Engineer: The target is the DcrB-related protein from Saccharothrix: MTTPPKPTRTRPSITIDLPAGWFFKESYTLLEPTGRANVIVSSEPLDPAITAREYAETQGGLLAGEFPGYEPLGDIQPWRVRGVAEAWLREFSWRPEGSDPVCQIQAYTVRRGRGFTATATTTRAEMWDHRRVLTDVLRSIAVDPGAADAMAATQPAADAVTSTDRPAAGAELSR
The starting nanobody, numbered sequentially like the target, is: QVQLQESGGGLVQAGGSLRLSCAASGNISRFLIMGWYRQAPGKEREFVAAIYNLGATFYADSVKGRFTISRDNAKNTVYLQMNSLKPEDTAVYYCASIDKDYWGQGTQVTVSS

This is the structural model for those sequences.
């Protein structure tokens, strides 16, 4: 093996049977200690012909169509992710039903037939209390051969809720 | 390299108003987020206000309702309108392109009782 896992932390690995016709959607969840912010990094199979820009635009369409009160805060921006040639960043707000508005920062990239999305989440009211830490975490992401496999061994935190809960709309749930 | 230059600071009585300006040497329409931070003597630099290129604004709780951030992309300028000033607002105010991490040199605001 030529490349050690970049996340640098040894974590228990989990194996699970994959039923016929099912597919893996892999994710890592990082929690801020008080539960007021999180970062979820996920990947999914993607047509290798799709570029990072096209992937980011598709995600934008899903957000605009699926997320109540969706408000882009700015245009998508070039972003840098180690191990890929192209990445994009989006900052936006939306209002989960029955709760306070949230802000999210998403980074998008593609590599070897997979789409990668990293999503930082906090409430809109606390966005600027956490933004620096959240963007630092997003800036630290690297994608290279084997990095996603090392990340998949991470235990999700029980309180982080699954990706089903993060957008309150589950739009990030591997769809 | 973009340079940011603040102006409009000064001495003002409590309850008064000031308008800070931040002139950029480059086209600020390319900056996702422009903002203001402040630093009082002996304190950490703290967030005051931010404005995204699509117009959304955010404020620290301590200034909400009193301060208004705006941007004029045609003039490459960001403004901070400060109303109902309090002695606690005394600080050096810094303009920034937050997403690019460019910072001005600061302008002093002093609010007397």
């Amino acid at each position: 093996m030529t490349t050690p896992p970049k996340p640098t932390r040894t974590r228990p690995s989990i194996t699970i049977d994959l039923p016929a016709g099912w597919f893996f959607k892999e994710s890592y969840t990082l929690l801020e200690p008080t539960g007021r912010a999180n970062v979820i990094v996920s990947s999914e199979p993607l047509d290798p012909a799709i570029t990072a820009r096209e992937y980011a635009e598709t995600q934008g369409g899903l957000l605009a169509g699926e997320f109540p009160g969706y408000e882009p805060l700015g245009d998508i921006q070039p972003w840098r992710v180690r191990g890929v040639a192209e990445a994009w960043l989006r900052e936006f707000s939306w209002r989960p039903e029955g709760s306070d508005p949230v802000c999210q920062i998403q980074a998008y990239t593609v590599r070897r037939g997979r789409g990668f999305t990293a999503t930082a989440t906090t409430t809109r009211a606390e966005m600027w209390d956490h933004r620096r830490v959240l963007t630092d975490v997003l800036r630290s992401i690297a994608v290279d051969p084997g990095a996603a496999d090392a990340m998949a061994a991470t235990q999700p935190a029980a309180d982080a809720v699954t990706s089903t809960d993060r957008p309150a709309a589950g739009a990030e749930l591997s769809r | 390299q973009v340079q940011l230059q603040e102006s409009g600071g000064g001495l003002v009585q409590a309850g008064g108003s000031l308008r800070l300006s931040c002139a950029a040497s480059g086209n600020i329409s390319r900056f996702l987020i422009m903002g203001w931070y402040r630093q009082a003597p002996g304190k950490e630099r703290e967030f005051v206000a931010a404005i995204y290129n699509l117009g959304a604004t955010f404020y620290a709780d301590s200034v909400k309702g009193r301060f208004t951030i705006s941007r004029d992309n045609a003039k490459n300028t960001v403004y901070l309108q400060m109303n109902s000033l309090k002695p606690e607002d005394t600080a050096v105010y810094y303009c920034a392109s937050i997403d690019k991490d460019y910072w001005g040199q600061g302008t002093q605001v002093t609010v007397s009782s």

Analyst: All the structures and binding effects here are computed predictions, and none is a measurement.

Engineer: The binder's Phe58, in CDR2, packs against the target's Leu73, Cys103, Arg124, Met127 and Trp128. Does F58L make the association less stable?

Analyst: Yes, it is predicted to be less stable. Of those five partners, Leu58 keeps only Arg124 and Trp128. Leucine is still hydrophobic, but it probably cannot cover this patch as a broad, flat ring does. The starting design remains the running best.

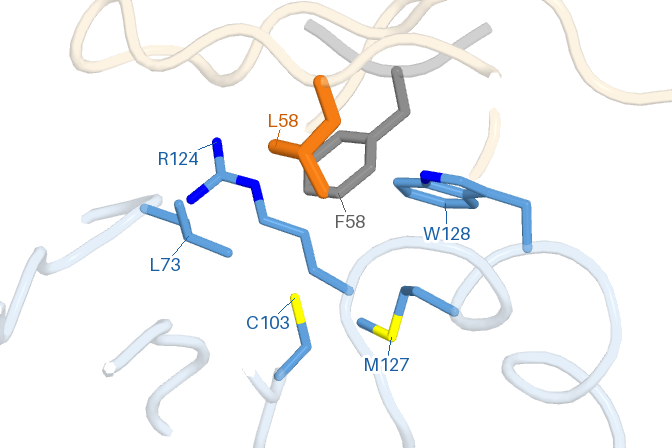
F58L beside the target's Leu73, Cys103, Arg124, Met127 and Trp128, with the old side chain gray, the new one orange and target residues blue. Here and below, any dashes link polar atoms that lie close in one sampled model; a bond that most other predictions lack is treated as absent in the text.

Engineer: Would F58I, replacing the same ring, be preferred over the running best for engaging the target?

Analyst: No, the running best is predicted to bind far better. The mutant has no reliable docking position, so its contacts are unknown. Isoleucine branches close to the backbone and may fit the ring's space even less well than leucine.

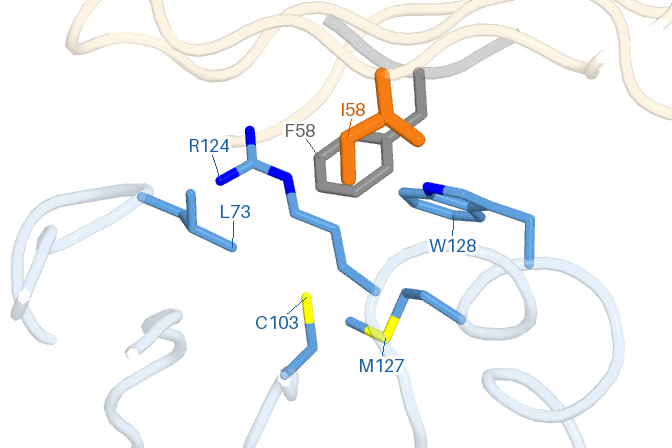
F58I with the target's Leu73, Cys103, Arg124, Met127 and Trp128.

Engineer: In CDR1, Leu32 rests against the target's Gly74, Gln77 and Glu91. Any binding benefit from L32N?

Analyst: Yes, a predicted benefit. Asn32 lies against Gly74, Asp75 and Gln77, hydrogen bonding to Gln77 and the Asp75 backbone. The binder's Lys100 also gains a hydrogen bond to Gln77. An uncharged amide likely suits this polar loop better than a hydrocarbon. L32N joins the running best.

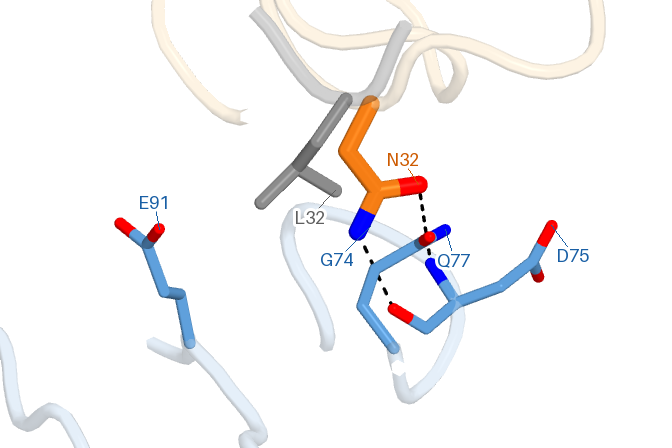
L32N with the target's Gly74, Asp75, Gln77 and Glu91.

Engineer: The binder's Asn53 hydrogen bonds to the target's Asp75, and Phe58 covers the patch around Met127. Is N53T/F58Y tolerated without loss of affinity?

Analyst: No, predicted affinity falls sharply, and no convincing complex emerges. Threonine might be too short to reach Asp75, or tyrosine's hydroxyl might crowd the patch. With both changed together, I can't assign the blame.

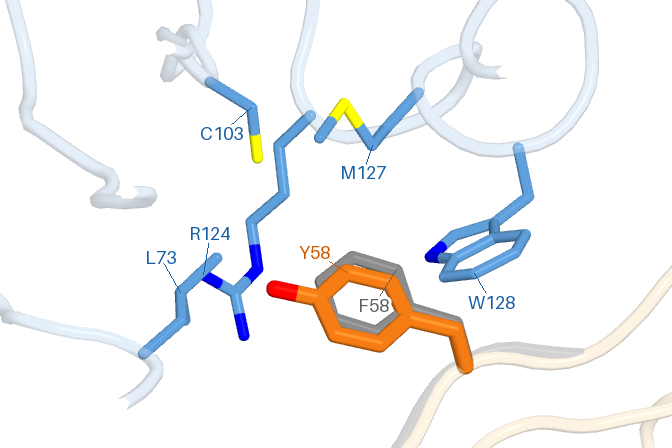
F58Y, with the mutant laid onto the earlier design's pose, near the target's Leu73, Cys103, Arg124, Met127 and Trp128.

Engineer: Asn32 now hydrogen bonds to the target's Gln77 and Asp75 backbone. Does N32Y make the association less stable?

Analyst: No, computed stability is about the same. Tyr32 gives up both bonds but makes one to Glu91. Elsewhere, the binder's Tyr52 gains a bond to the target's Arg131 and Asn53 gains one to the Asp75 backbone, while Lys100 loses its bond to Gln77. The exchanges seem to cancel, and Asn32 stays.

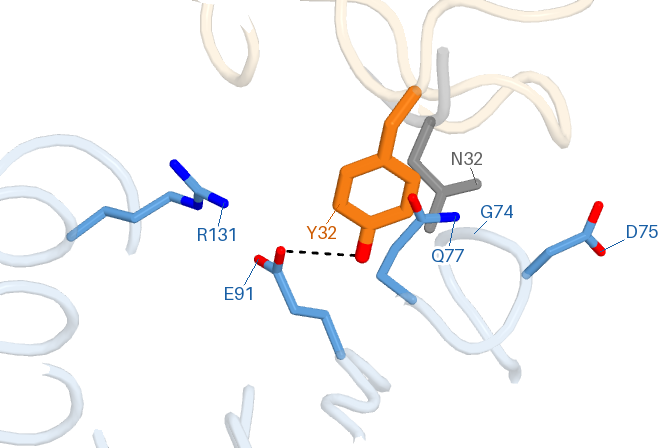
N32Y with the target's Gly74, Asp75, Gln77, Glu91 and Arg131.

Engineer: Ala56, in CDR2, only grazes the target's Glu71, Leu73 and Arg124. Would A56R be preferred over the running best?

Analyst: Yes, it is predicted to bind better. Arg56 packs against all three and forms a salt bridge with Glu71. Its reach and charge apparently outweigh both the nearby positive charge of Arg124 and the loss of Phe58's contact with Leu73. A56R is carried forward.

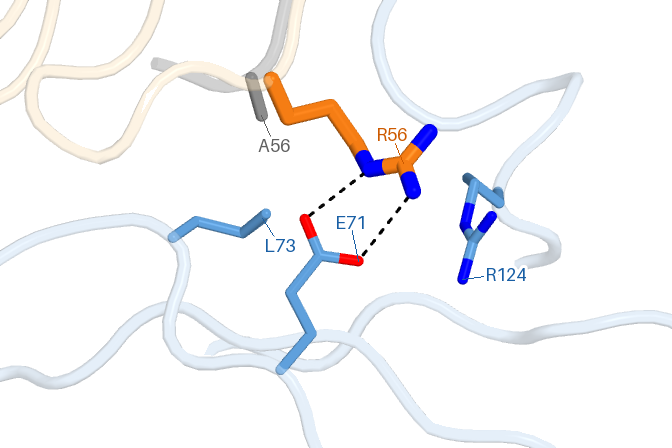
A56R with the target's Glu71, Leu73 and Arg124.

Engineer: The binder's Tyr52 touches the target's Leu73, Glu91 and Trp128 and hydrogen bonds to Glu91, while Arg56 pairs with Glu71. Any binding benefit from Y52R/R56H?

Analyst: None. It's a large predicted liability, with no dependable binding geometry. Arginine lacks tyrosine's ring for packing, and histidine is shorter than arginine and mostly uncharged. Either change could be responsible, and the pair is dropped.

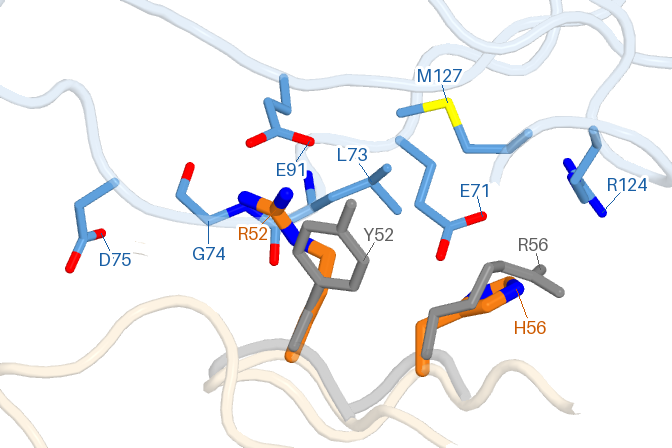
Y52R/R56H, laid onto the earlier design's pose, near the target's Glu71, Leu73, Glu91, Arg124 and Met127.

Engineer: Asp99, in CDR3, just brushes the target's Gln77. Is D99R tolerated without loss of affinity?

Analyst: No, much of the predicted affinity is lost, and the mutant can't be placed with confidence. So faint a contact doesn't explain that. Reversing the charge may be unfavorable on a target surface that includes Arg131 and Arg139. Asp99 stays.

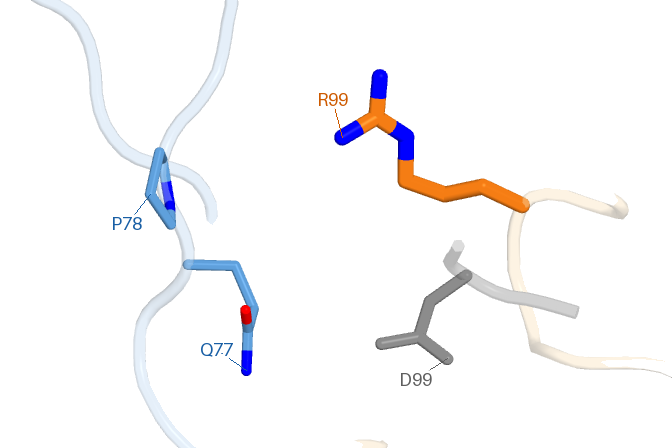
D99R, laid onto the earlier design's pose, near the target's Gln77 and Pro78.

Engineer: On either side of it, Ile98 packs against the target's Trp128 and Lys100 hydrogen bonds to Gln77. Does I98P/K100N make the association less stable?

Analyst: No, the modelled association becomes more stable. Yet Pro98 hardly reaches Trp128, Asn100 makes no lasting contact, and Asn32 lets go of Gln77. The gains lie elsewhere: Tyr52 hydrogen bonds to Trp128, and Phe58 regains Leu73. Asp99 also moves near the like-charged Glu91. Proline may restrain CDR3 helpfully, or removing a positive charge may help, but neither mutation is isolated. Both enter the running best.

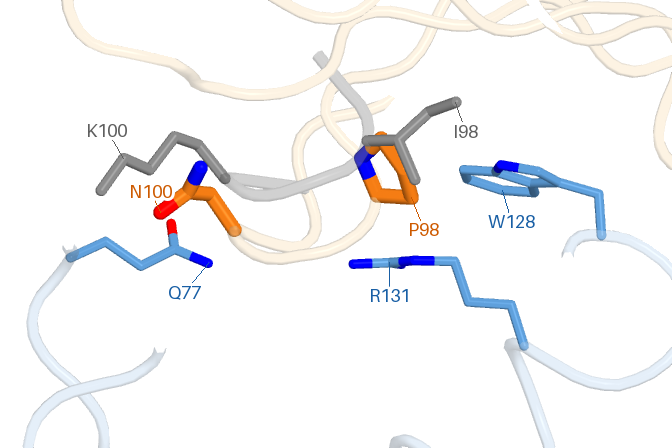
I98P/K100N with the target's Gln77, Trp128 and Arg131.

Engineer: In this background, Asn32 touches the target's Gly74 and bonds to the Asp75 backbone. Would N32Y now be preferred over the running best?

Analyst: No, the running best is predicted to bind far better. Tyr32 spreads across Gly74, Asp75, Gln77 and Glu91, bonding to the Glu91 backbone. However, the binder's Asn53 loses its bond to Asp75, and Arg56 loses its packing against Glu71 and Arg124. The bulky ring may now displace CDR2. A mutation that is neutral in one background can be costly in another.

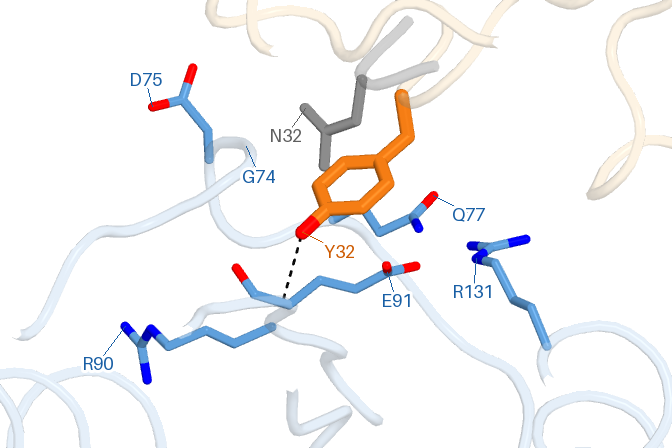
N32Y with the target's Gly74, Asp75, Gln77, Arg90, Glu91 and Arg131.

Engineer: Ile33, in CDR1, sits against the target's Trp128. Any binding benefit from I33W?

Analyst: None, it's a predicted liability. Trp33 keeps Trp128 and reaches Arg131, but two hydrogen bonds disappear, from the binder's Tyr52 to Trp128 and from Asn53 to Asp75. The larger side chain probably nudges its neighbors out of place, so Ile33 stays.

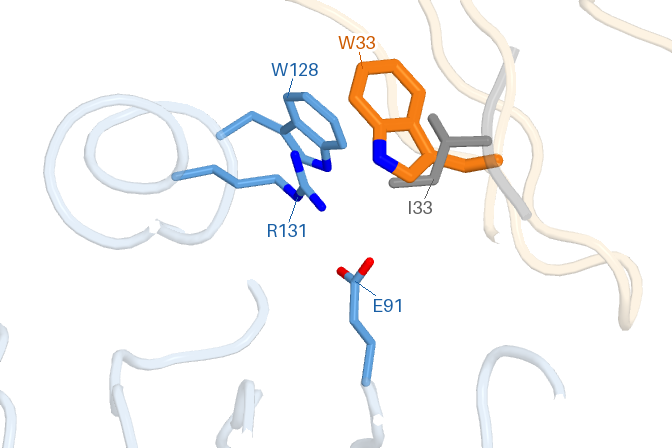
I33W with the target's Glu91, Trp128 and Arg131.

Engineer: Phe58 again has all five target partners, including Cys103 and Met127. Is F58V tolerated without loss of affinity?

Analyst: No, the computed loss is large. Val58 reaches only Trp128. The binder's Asp99 also trades a salt bridge with the target's Arg139 for a backbone hydrogen bond. Valine seems much too small to span the patch.

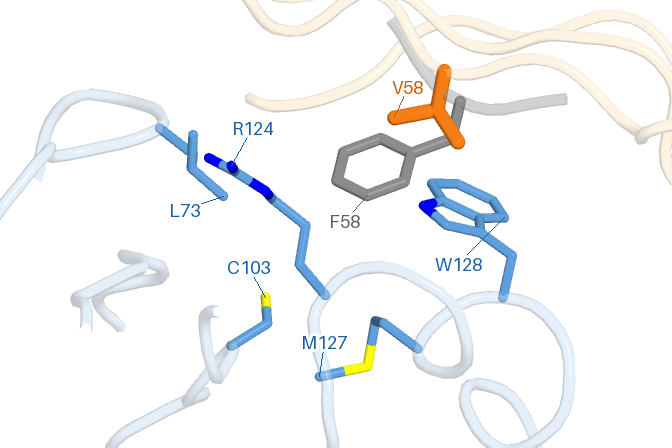
F58V with the target's Leu73, Cys103, Arg124, Met127 and Trp128.

Engineer: Asn32 donates a hydrogen bond to the target's Asp75 backbone, beside Gly74. Does N32D make the association less stable?

Analyst: Yes, far less stable in the predictions. Asp32 bonds to Gln77, but the backbone bond goes, as does the bond from the binder's Asn53 to Asp75. Aspartate has nearly asparagine's shape, so the likely problem is chemical: it lacks the amide donor and brings negative charge toward Asp75 and Glu91.

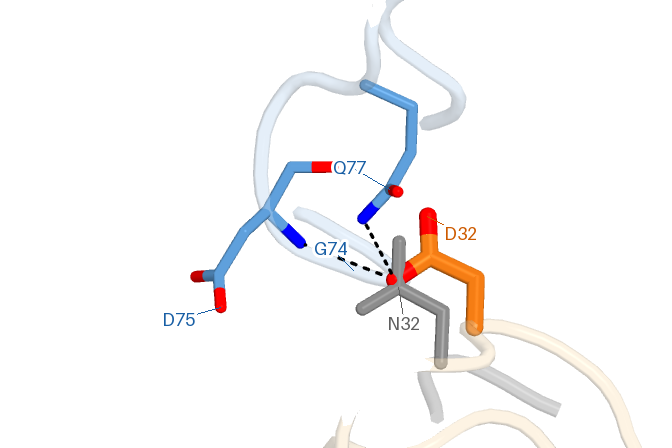
N32D with the target's Gly74, Asp75 and Gln77.

Engineer: Back at Ile33 and its contact with the target's Trp128, would I33T be preferred over the running best?

Analyst: No, the running best is expected to bind far better. Thr33 still touches Trp128, while the binder's Phe58 loses Leu73 and Asn32 picks up Gln77. Those shifts hardly explain so large a drop. A smaller, more polar side chain may cover the tryptophan poorly. Together with I33W, this suggests a need for a medium-sized hydrophobic residue.

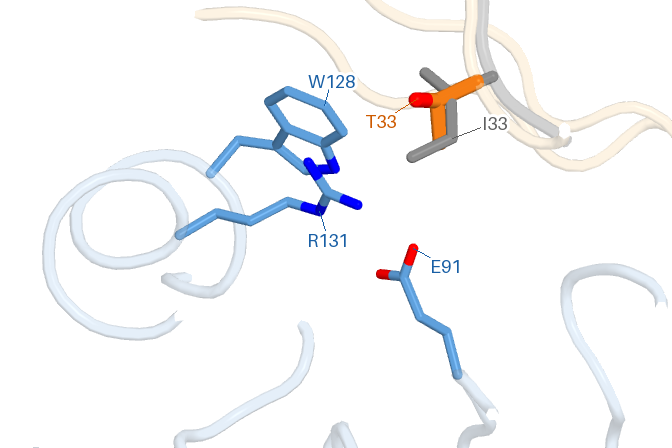
I33T with the target's Glu91, Trp128 and Arg131.

Engineer: The binder's Arg30, in CDR1, has no persistent target contact. Arg56 touches the target's Glu71, Leu73 and Arg124, with a salt bridge to Glu71. Any binding benefit from R30S/R56K?

Analyst: None, predicted binding is weaker. Ser30 makes no regular contact either. Lys56 packs only against Leu73 and loses the salt bridge, while its charge stays near Arg124. That points toward lysine being a poor substitute here, though R30S could contribute. Neither is kept.

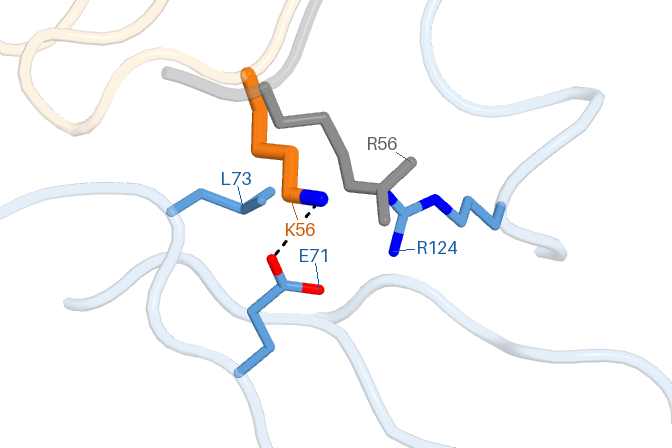
R56K with the target's Glu71, Leu73 and Arg124.

Engineer: In the running best, Asp99 forms salt bridges with the target's Arg131 and Arg139, despite lying near Glu91. Is D99F tolerated without loss of affinity?

Analyst: No, predicted affinity drops steeply. Phe99 packs against Gln77, Trp79 and Leu89, and the binder's Asn32 regains its bond to Gln77, but both salt bridges are gone. The new packing apparently cannot replace them. As with D99R, the likely lesson is that this position needs its negative charge.

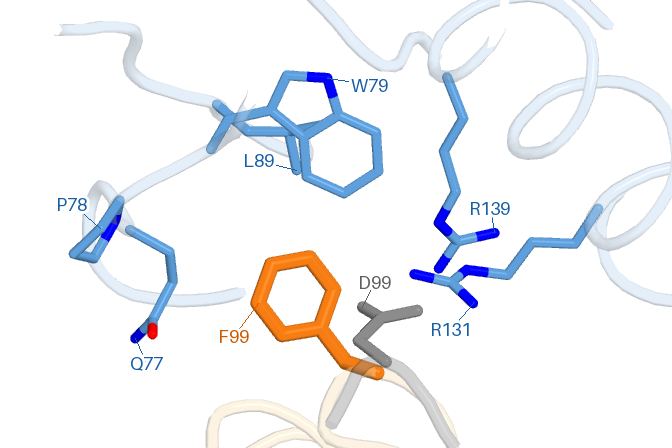
D99F with the target's Gln77, Pro78, Trp79, Leu89, Arg131 and Arg139.

Engineer: Leu54, in CDR2, lies along the target's Pro72, Leu73 and Gly74, and Phe58 fills its usual patch. Does L54R/F58M make the association less stable?

Analyst: Yes, the modelled association is less stable. Arg54 keeps those loop contacts and adds a salt bridge with Asp75. Met58, however, holds only Arg124 and Trp128, and the binder's Arg56 stops packing against Glu71. The resemblance to F58L makes the missing ring a plausible cause, but the effect of L54R alone is unknown.

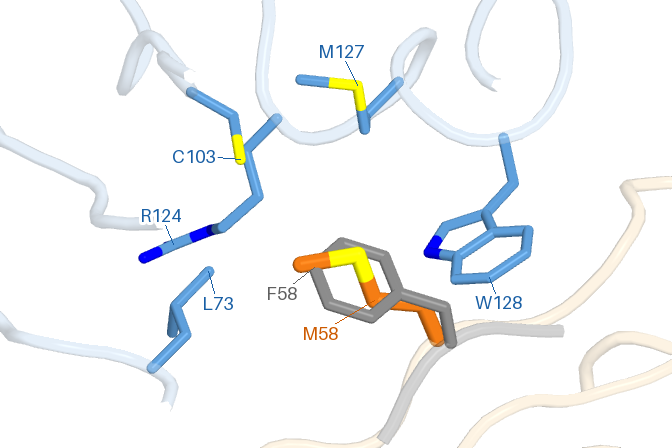
F58M with the target's Leu73, Cys103, Arg124, Met127 and Trp128.

Engineer: Arg56 still reaches the target's Glu71, Leu73 and Arg124. Would R56G be preferred over the running best?

Analyst: No, the running best is predicted to bind far better. Gly56 scarcely meets Leu73 and Arg124, and the Glu71 salt bridge vanishes. The binder's Asp99 also loses its bridge to Arg139, though Asn32 regains Gln77. Losing arginine's reach and charge is the likely cost, perhaps compounded by a more flexible loop.

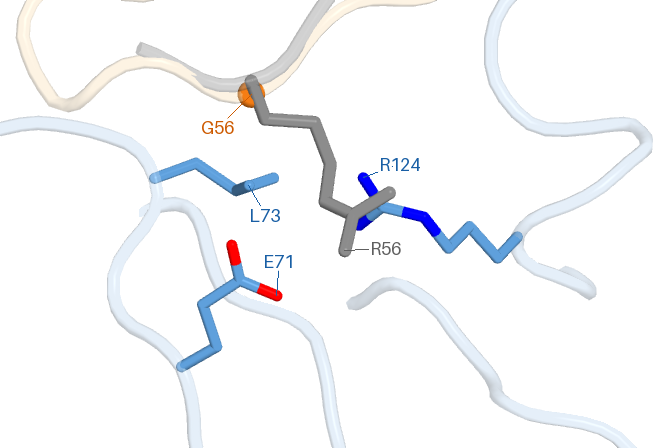
R56G with the target's Glu71, Leu73 and Arg124.

Engineer: Which design is best overall?

Analyst: The one carrying L32N/A56R/I98P/K100N. It is predicted to bind far better than the start, with a confidently modelled interface. Its sequence is: QVQLQESGGGLVQAGGSLRLSCAASGNISRFNIMGWYRQAPGKEREFVAAIYNLGRTFYADSVKGRFTISRDNAKNTVYLQMNSLKPEDTAVYYCASPDNDYWGQGTQVTVSS

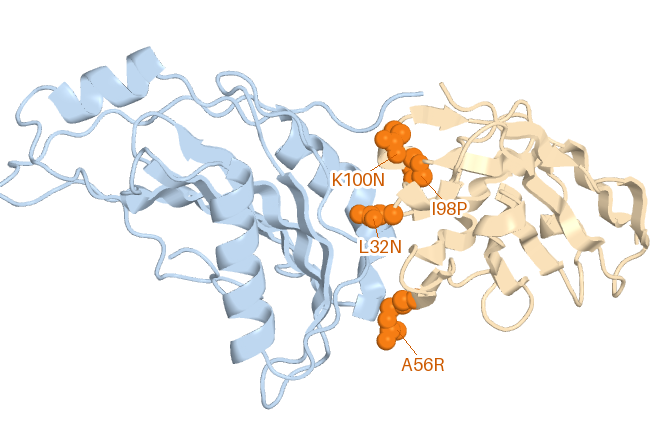
The whole final complex, with the target pale blue, the binder pale orange and the side chains that differ from the start as orange spheres.

Engineer: What does this target want from a binder?

Analyst: The predictions favor hydrophobic cover for the target's helical Trp128, supplied by the binder's Ile33, Phe47, Ala50, Tyr52 and Phe58. Position 58 does best with phenylalanine, whose ring also spans Leu73, Cys103, Arg124 and Met127. Position 33 favors a medium-sized hydrophobic side chain.

Around that core, they favor matched polar groups. A small, uncharged amide at 32 bonds to the target's Asp75 backbone, arginine at 56 reaches Glu71, and aspartate at 99 pairs with Arg131 and Arg139. The binder's Tyr52 and Asn53 supply hydrogen bonds and Leu54 lines the target's loop, though none of these is mutated alone. Pro98 and Asn100 are supported only as a pair.

They disfavor aliphatic replacements at 58, much larger or smaller polar residues at 33, an acid at 32 or tyrosine there in the final background, shorter side chains at 56, and loss of the negative charge at 99. New contacts are a poor bargain when they cost the existing hydrogen bonds and salt bridges.